# Antibody variants against a PqqD family protein

Target, a bacterial PqqD family protein: MASGRSSTVPEHYVARNPQAAWRVYDGEAVILLAQDSTLNTLNSVGTLIWEVADGVTPVSGIVSRICEEFDVEPIDARRDAAAFIEKLCRRGLLTVSETPENGA

Starting antibody Fv, with VH and VL each numbered sequentially: VH: QVQLVQSGAEVKKPGASVKVSCKASGYTFTDYTINWVRQATGQGLEWMGWMDPEDGETGYAQKFQGRVTMTRNTSISTAYMELSSLRSEDTAVYYCARFIFPLRPEDDAAFEVWGQGTTVTVSS VL: QSVLTQPPSVSAAPGQKVTISCSGSSSIMGGNYVYWYQQLPGTAPKLLIYSNSNRPSGIPDRFSGSKSGTSATLGITGLQTGDEADYYCGTYLFNRGFYFVFGGGTKLTVL

Predicted complex (target, then binder):
């Protein structure tokens, strides 16, 4: 019997915190939470992730968008996107859910 | 292999501080958060907080806010938890752990790992 | 007091099946993934089930997990004496900066 692990990740949906104020300047997002006063500046890949994080696009869809816009391998895109989403979740800028948001 | 190895048992008096270390090996230390969890004898697991080794950011459970400090030294892949103003009810086993994050692929580097635990005894 | 409620104890004979429940409010359990941990006597906890129903490698398929609404269930079939342990559910609070919460724990006794 093989002792390996499953390589599949359950489907997850990523949403922006609706209390975040943000704008895109020269292809890079600048994000502020009123309670935090900390300014978060994203590079071009991070900006793509942020812009498509609408609560109904799954991580697999975000990875596909990255691969369309940038010349990167899917496995690298997934690892980088996951790490980035995790960091923004810890900062309260993104949330993750097992189900898509209603009304999308 | 991925390991978290903690410092040895501590005996402290009320009012003192304790600093527990957690040395990581077998993976890129800065890629994953370290969580701290404690357990008093015969009691359940109590989450204390997380620390991100990449930038040193932390999030503490409300109960420990103001008494706990979680830090790291990335050059030696070591996390630290310091708890101050110790009381007898802080007597517990303290664990460091690398929790799994659901968006990361399941591979050897992503497996959840716990340290062996550090017993802290607070007595007068 | 944990915001995740588990029965304090369950018991069964070797070879039998048990289930352990974990429940909470919709603000805690709705849309949040449930994790299960096994803690054998005198040892650190070990991840048993992640993201509601997935098993890490090395965890036998007689351990299963499911979640429906605000309730999650750990199932153990073919009980062995080595399964005697404390079992905890847990979840991330994503809207609270990835804070984590454990259930109160369930002691499984194999008679």
């Amino acid at each position: 019997m093989a002792s390996g692990r499953s390589s599949t990740v359950p489907e997850h949906y990523v949403a922006r915190n609706p209390q975040a104020a943000w704008r895109v300047y020269d292809g890079e997002a600048v994000i502020l939470l009123a309670q935090d006063s900390t300014l978060n500046t994203l590079n071009s890949v991070g900006t793509l992730i942020w812009e498509v994080a609408d609560g109904v696009t799954p991580v697999s869809g975000i990875v596909s968008r990255i691969c369309e816009e940038f010349d990167v391998e899917p496995i690298d895109a997934r690892r980088d996107a996951a790490a980035f989403i995790e960091k923004l979740c810890r900062r309260g800028l993104l949330t993750v859910s097992e189900t898509p948001e209603n009304g999308a | 292999q991925v390991q978290l190895v903690q410092s040895g048992a501590e005996v402290k008096k009320p009012g003192a501080s304790v600093k527990v270390s957690c040395k990581a090996s077998g993976y890129t230390f800065t890629d994953y958060t370290i969580n701290w969890v404690r357990q008093a004898t015969g009691q359940g697991l109590e989450w204390m907080g997380w620390m991100d080794p990449e930038d040193g950011e932390t999030g503490y459970a409300q109960k420990f806010q103001g008494r706990v400090t979680m830090t790291r030294n990335t050059s030696i892949s070591t996390a630290y938890m310091e708890l101050s103003s110790l009381r007898s009810e802080d007597t517990a086993v303290y664990y460091c752990a690398r929790f799994i994050f659901p968006l990361r692929p399941e591979d050897d580097a992503a497996f959840e790992v716990w340290g062996q635990g550090t017993t802290v005894t607070v007595s007068s | 007091q944990s915001v995740l409620t588990q029965p304090p104890s369950v018991s069964a004979a070797p070879g039998q099946k048990v289930t352990i429940s974990c429940s909470g409010s919709s603000s805690i359990m709705g849309g949040n993934y449930v994790y299960w941990y096994q803690q054998l006597p005198g040892t650190a906890p070990k991840l048993l089930i992640y993201s509601n129903s997935n098993r890490p490698s090395g965890i036998p398929d007689r351990f299963s997990g499911s979640k429906s609404g605000t309730s999650a269930t750990l199932g153990i079939t073919g009980l062995q004496t080595g399964d005697e342990a404390d079992y905890y559910c847990g979840t991330y609070l994503f809207n609270r900066g990835f804070y984590f919460v454990f259930g109160g724990g369930t002691k499984l006794t194999v008679l």

All structures and outcomes here are computed predictions rather than measurements, and real binding may differ.

## VH Glu57Pro + VL Tyr33His

Q: Is the VH Glu57Pro + VL Tyr33His design predicted to bind worse than the starting design?

A: No, it is about equivalent, and neither swap is kept. Proline gives up the salt bridge from VH Glu57 to target Arg91. The VL histidine retains tyrosine's hydrogen bond to target His12 and its contact with Glu98, while trading Ser97 for Pro10.

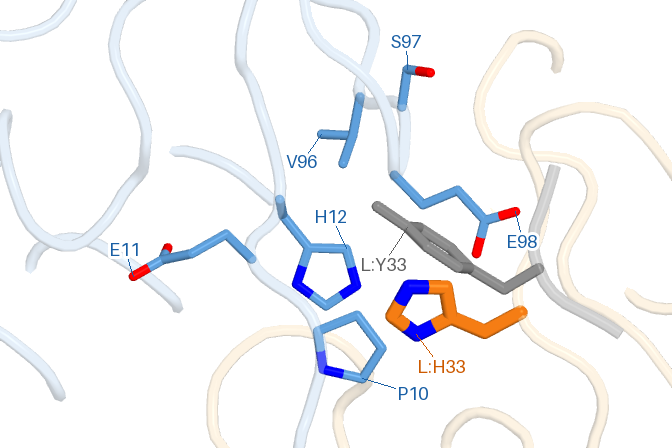
VL Tyr33His, with the old side chain gray, the new one orange, and target residues including Pro10, His12 and Glu98 blue. Here and below, any dashes link polar atoms that lie close in one sampled model; the text follows the consensus of the predictions, so the two can differ.

## VH Thr33Val

Q: Is the VH Thr33Val design a weaker or stronger partner for the target?

A: Stronger, by prediction, and it becomes the best design so far. Both residues rest against target Arg90 from CDR-H1. Valine has a methyl where threonine has a hydroxyl, which may better suit the hydrocarbon stretch of the arginine side chain.

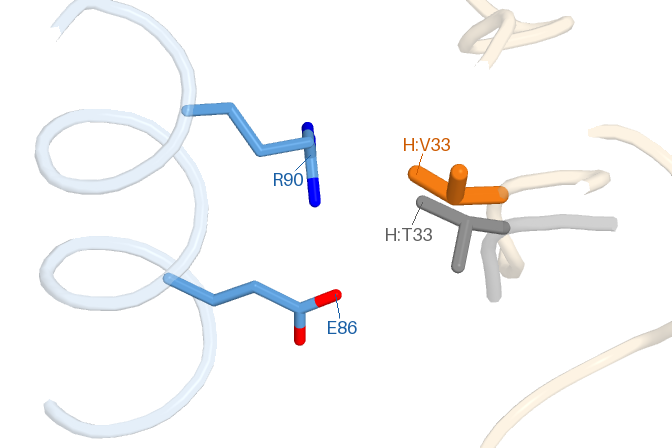
VH Thr33Val beside target Glu86 and Arg90.

## VH Asp52Lys + VL Gly31Glu

Q: Would VH Asp52Lys + VL Gly31Glu bind any differently from the best design so far?

A: Yes, it is predicted to bind far more weakly, and the pair is dropped. VH Asp52 forms salt bridges with target Lys87 and Arg90, while the VL Gly31 backbone hydrogen-bonds to target Ser97 and Glu98. The variant cannot be placed reliably on the target, so its contacts are unknown. A lysine facing two positive residues plausibly repels them, but the swaps are not tested separately.

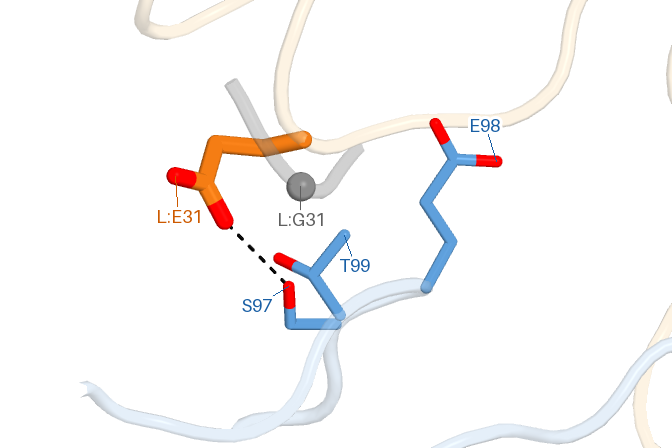
VL Gly31Glu with target Ser97, Glu98 and Thr99.

## VH Leu103Val

Q: Is VH Leu103Val predicted to improve on the best design so far?

A: Yes, it is an improvement, and it is carried forward with VH Val33. In CDR-H3, valine keeps leucine's contacts with target His12, Val59, Ala82, Ile85 and Val96, and its backbone adds a hydrogen bond to Arg78. Nearby, VH Phe101 reaches target Val96 and the VH Pro102 backbone bonds to target His12. The shorter side chain may let the loop settle closer to this largely nonpolar patch.

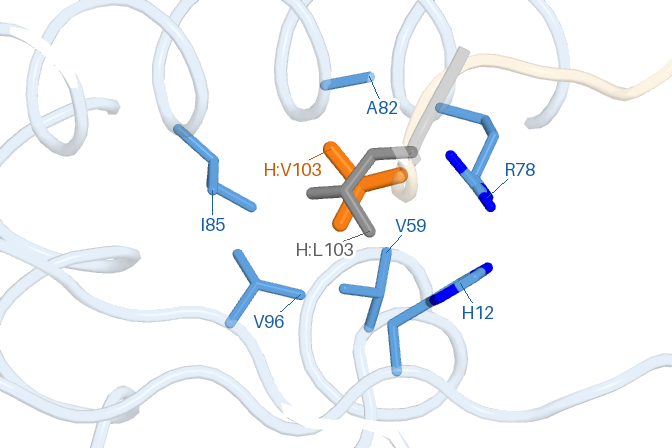
VH Leu103Val among target His12, Val59, Arg78, Ala82, Ile85 and Val96.

## VH Glu54Asp

Q: Does VH Glu54Asp cost anything in binding?

A: No, predicted binding holds, though the swap is not adopted. Either acid in this CDR-H2 position forms a salt bridge with target Lys87, whose flexible side chain can probably accommodate aspartate's shorter reach.

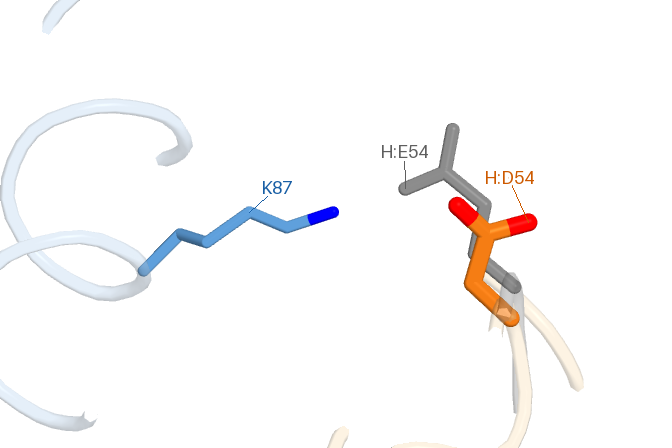
VH Glu54Asp beside target Lys87.

## VH Phe101Leu

Q: Which direction does binding move with VH Phe101Leu?

A: It stays about flat in the prediction, so phenylalanine remains. Its CDR-H3 ring lies against target Glu86, Cys89 and Val96, whereas leucine only grazes Glu86. The antibody shifts, bringing VH Pro102 and Val103 onto target Glu86 and breaking the bridge from VH Asp52 to target Arg90. The gains may offset the losses.

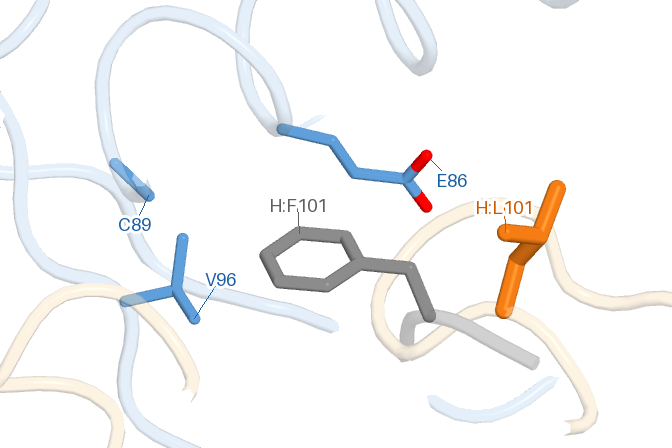
VH Phe101Leu with target Glu86, Cys89 and Val96.

## VH Phe101Glu + VL Phe94Leu

Q: Is the VH Phe101Glu + VL Phe94Leu design worse at binding than the best design so far?

A: Yes, it is predicted to be worse and is set aside. The new glutamate puts a negative charge close to target Glu86 and lacks the ring's contacts with Cys89 and Val96. In CDR-L3, leucine keeps target Val96 but loses Cys89 and Thr95. Charge repulsion and thinner packing could both contribute.

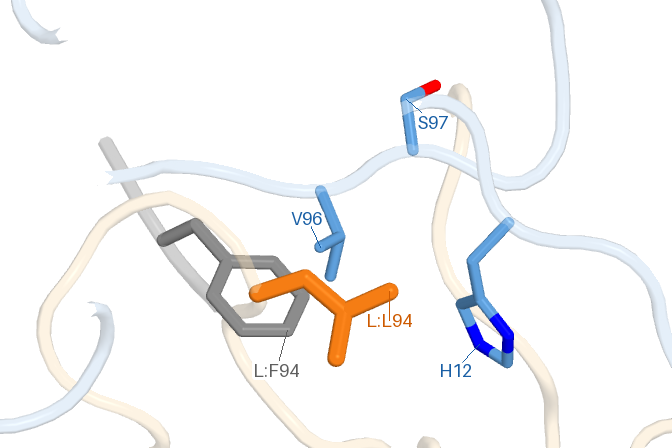
VL Phe94Leu near target His12, Val96 and Ser97, with the old binder laid onto the new pose.

## VH Arg104Phe + VL Tyr33Asn

Q: Does VH Arg104Phe + VL Tyr33Asn make a weaker or stronger partner?

A: A far weaker one, the prediction suggests, and neither swap is kept. The salt bridge from VH Arg104 to target Glu86 disappears, and in a shifted pose phenylalanine lies against target Val59, Val63, Arg78 and Ala82. VL Tyr33 hydrogen-bonds to target His12 and the backbone of Glu11, Ser97 and Glu98, but asparagine merely brushes Glu98. Both chains lose polar anchors, so neither swap can take the blame alone.

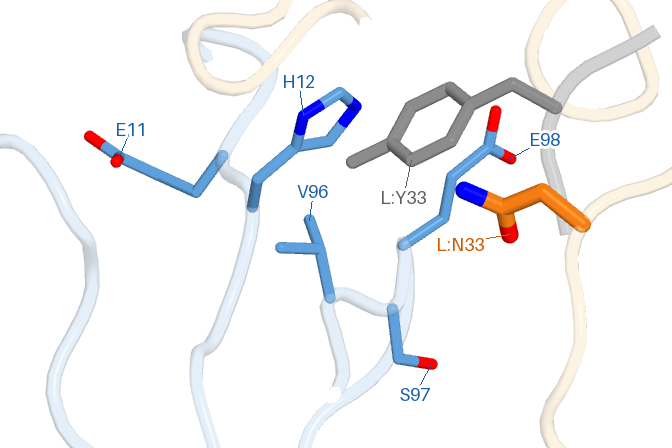
VL Tyr33Asn with target Glu11, His12, Ser97 and Glu98.

## VH Arg104Tyr

Q: Would VH Arg104Tyr leave the antibody binding any differently?

A: No, essentially no difference is expected, and arginine stays. Tyrosine replaces the salt bridge to target Glu86 with a hydrogen bond and lies along Ala82, Ala83 and Glu86. This CDR-H3 position seems to tolerate a neutral ring that still offers Glu86 a polar partner.

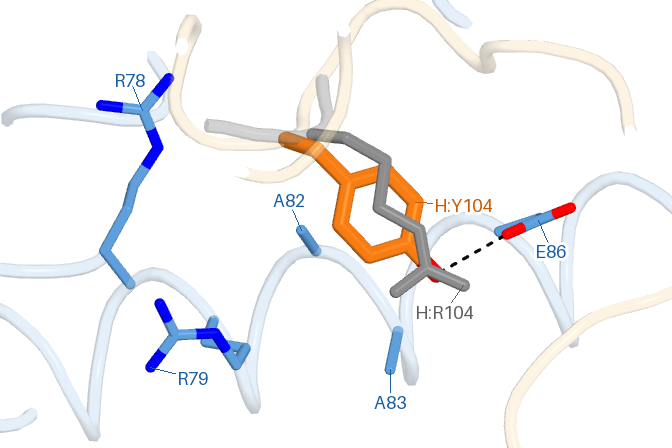
VH Arg104Tyr near target Ala82, Ala83 and Glu86.

## VH Val33Ile

Q: Is VH Val33Ile predicted to be an improvement?

A: No, it is a step backward, so valine remains. Isoleucine still contacts target Arg90, but VH Glu57 loses its packing against target Arg91, and VL Tyr33 loses its bond to the target Glu98 backbone. The extra carbon may be more than this spot comfortably holds.

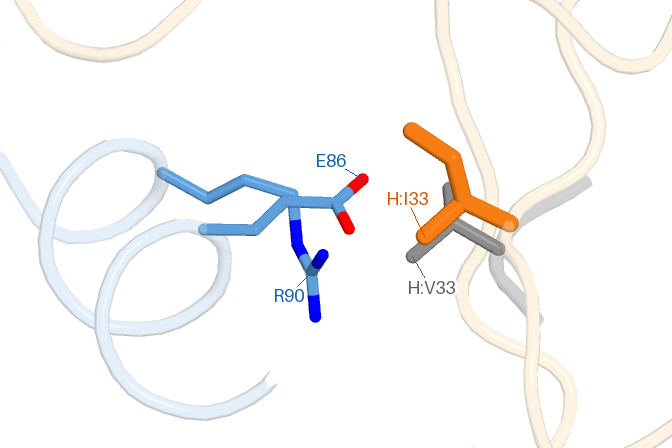
VH Val33Ile beside target Glu86 and Arg90.

## VL Phe94Ile

Q: Does VL Phe94Ile cost any binding?

A: No cost is predicted, nor any gain, and the swap is left out. Phenylalanine sits against target Cys89, Thr95 and Val96, while isoleucine only skims the latter two. VL Phe98 moves into contact with target Thr95 and Val96, perhaps compensating, although VH Asp52 loses target Arg90.

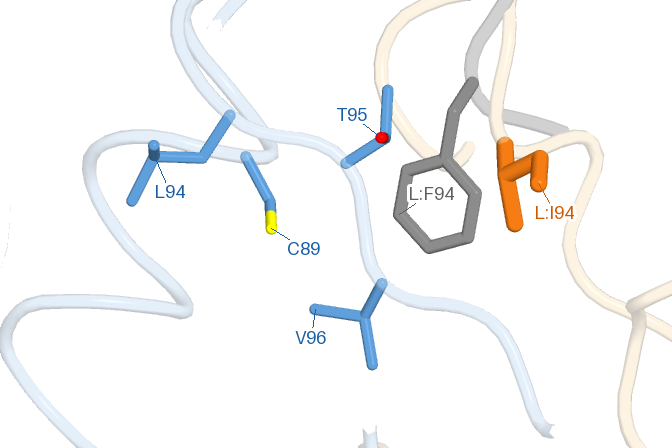
VL Phe94Ile with target Cys89, Leu94, Thr95 and Val96.

## VH Pro102Lys

Q: Which way does binding move with VH Pro102Lys?

A: Sharply downward in the prediction, so proline stays. Its backbone hydrogen bond to target His12 gives way to a glancing contact. VH Phe101 also loses target Val96, and VH Val103 its bond to target Arg78. Proline's rigid ring may hold CDR-H3 in the shape its neighbors need.

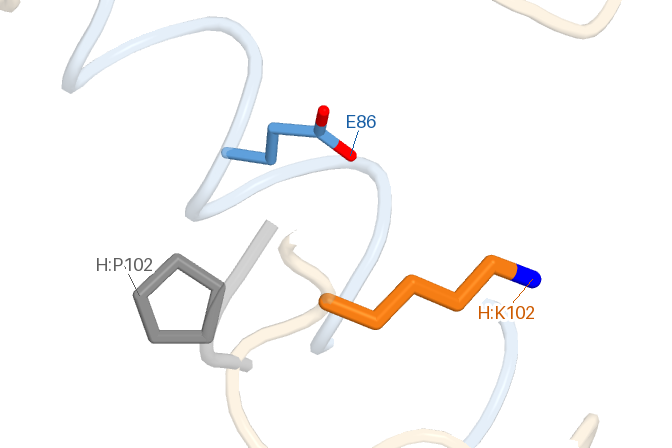
VH Pro102Lys near target Glu86, with the old binder laid onto the new pose.

## VL Tyr33Thr + VL Phe98Trp

Q: Is the VL Tyr33Thr + VL Phe98Trp design a worse binder than the best design so far?

A: No, it is computed to be about equivalent, and it is not carried forward. Threonine hydrogen-bonds to target His12 and Glu98 but lacks tyrosine's packing. Tryptophan covers target Cys89 and Arg90 as phenylalanine does. The retained contacts may suffice, or the swaps may offset each other.

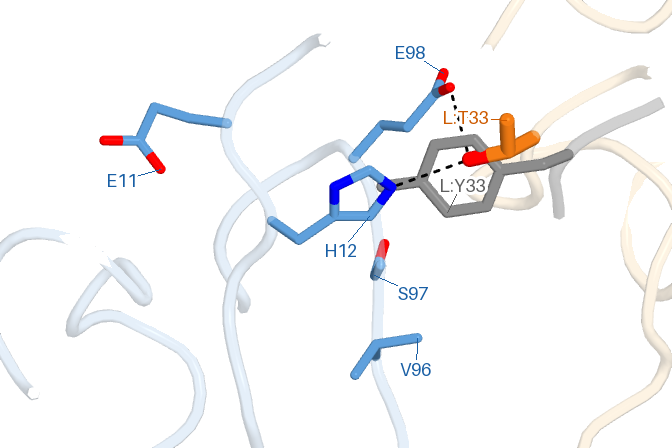
VL Tyr33Thr with target Glu11, His12, Ser97 and Glu98.

## VH Phe101Asn

Q: Is the VH Phe101Asn design a weaker or stronger partner?

A: Weaker, as modelled, and it is dropped. Asparagine hydrogen-bonds to target Glu86 but gives up the ring's packing against Glu86, Cys89 and Val96. The antibody shifts, and VH Val103 loses contacts with target His12, Val59 and Arg78. Since leucine is tolerated here, nonpolar character seems to matter more than the ring itself.

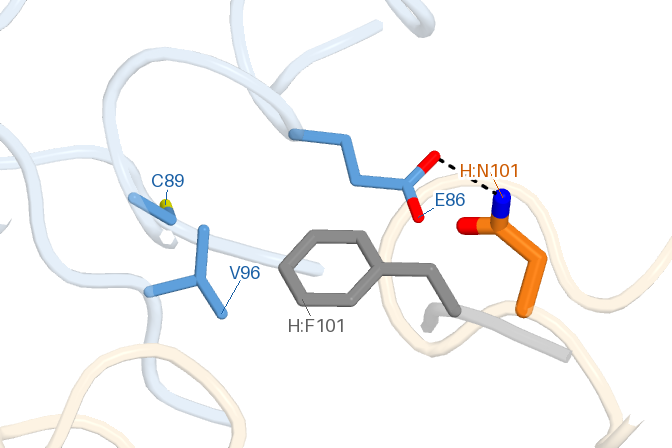
VH Phe101Asn with target Glu86, Cys89 and Val96.

## VL Gly31Ser

Q: Would VL Gly31Ser change how well the antibody binds?

A: No, predicted binding is essentially the same, and glycine stays. Serine keeps this CDR-L1 position's backbone pairing with target Glu98 but loses the bond to Ser97. VL Tyr33 also loses its bonds to the backbone of both. The contacts do not explain why these losses cost so little.

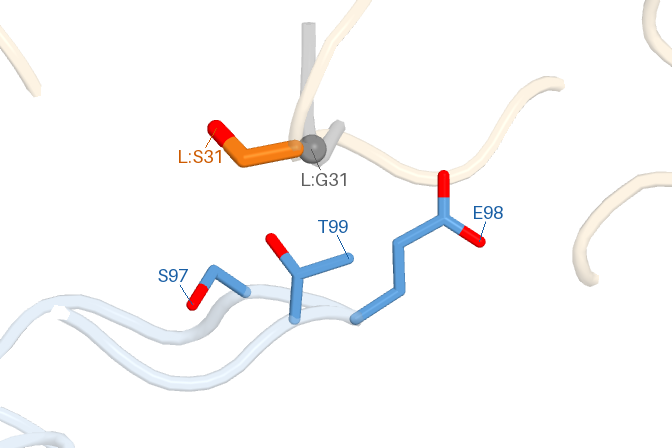
VL Gly31Ser beside target Ser97, Glu98 and Thr99.

## VH Pro105Glu + VL Phe94Tyr

Q: Is VH Pro105Glu + VL Phe94Tyr predicted to improve on the best design so far?

A: Yes, it is an improvement, and both swaps are kept. In CDR-H3, proline scarcely reaches target Arg78, Arg79 and Ala82, whereas glutamate hydrogen-bonds to His12 and, through its backbone, to Arg5. The VL tyrosine keeps target Cys89 and Thr95 but loses Val96, which VH Pro102 now contacts. The backbone bond to target His12 passes from VH Pro102 to VH Val103, and VH Asp52 loses target Arg90. A reseated loop may explain the gain, but neither swap is isolated.

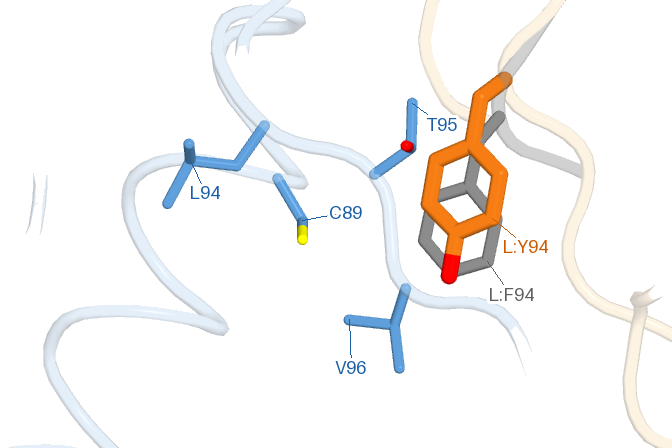
VL Phe94Tyr with target Cys89, Leu94, Thr95 and Val96.

## VL Asn54Ser

Q: Does VL Asn54Ser cost anything in binding to the target?

A: No, binding is expected to hold, though the swap is not adopted. In CDR-L2, asparagine touches target Ser6 and hydrogen-bonds to the Thr8 backbone, while serine makes no lasting contact. This hold on the target's N-terminal loop probably contributes little.

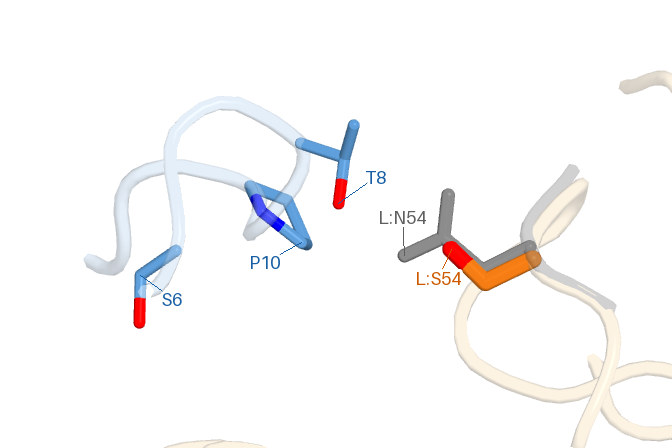
VL Asn54Ser near target Ser6, Thr8 and Pro10.

## The best design and what the target wants

The best design overall carries VH Thr33Val + VH Leu103Val + VH Pro105Glu + VL Phe94Tyr. It is predicted to bind far better than the start, with a confidently modelled interface.

Its sequence: VH: QVQLVQSGAEVKKPGASVKVSCKASGYTFTDYVINWVRQATGQGLEWMGWMDPEDGETGYAQKFQGRVTMTRNTSISTAYMELSSLRSEDTAVYYCARFIFPVREEDDAAFEVWGQGTTVTVSS VL: QSVLTQPPSVSAAPGQKVTISCSGSSSIMGGNYVYWYQQLPGTAPKLLIYSNSNRPSGIPDRFSGSKSGTSATLGITGLQTGDEADYYCGTYLYNRGFYFVFGGGTKLTVL

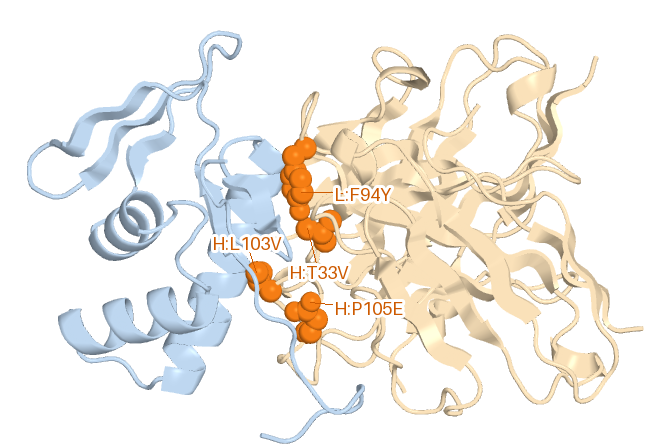
The whole final complex, with the target pale blue, the binder pale orange, and side chains that differ from the start as orange spheres.

The predictions favor a nonpolar CDR-H3 core against target His12, Ala82, Ile85, Cys89 and Val96, with phenylalanine or leucine at VH 101, proline at VH 102 and a compact valine at VH 103. Beside it, arginine or tyrosine at VH 104 gives target Glu86 a polar partner. VH Glu105 and VL Tyr94 are favored as a pair.

Target Lys87, Arg90 and Arg91 form a positive patch, met by the acids at VH 52, 54, 55 and 57 and by VH Val33, VH Trp50 and an aromatic at VL 98. At VH 33, valine is favored over both the more polar threonine and the larger isoleucine. Across the site, VL Gly31, Tyr33, Asn52 and Lys67 engage target Glu98, and the replacements at VL 33 in designs that hold their ground keep a hydrogen bond to target His12.

The predictions argue against a polar residue at VH 101, lysine at VH 102, lysine at VH 52 combined with glutamate at VL 31, and stripping the polar contacts of VH 104 and VL 33 together. They leave room for aspartate at VH 54, isoleucine at VL 94, and serine at VL 31 or VL 54.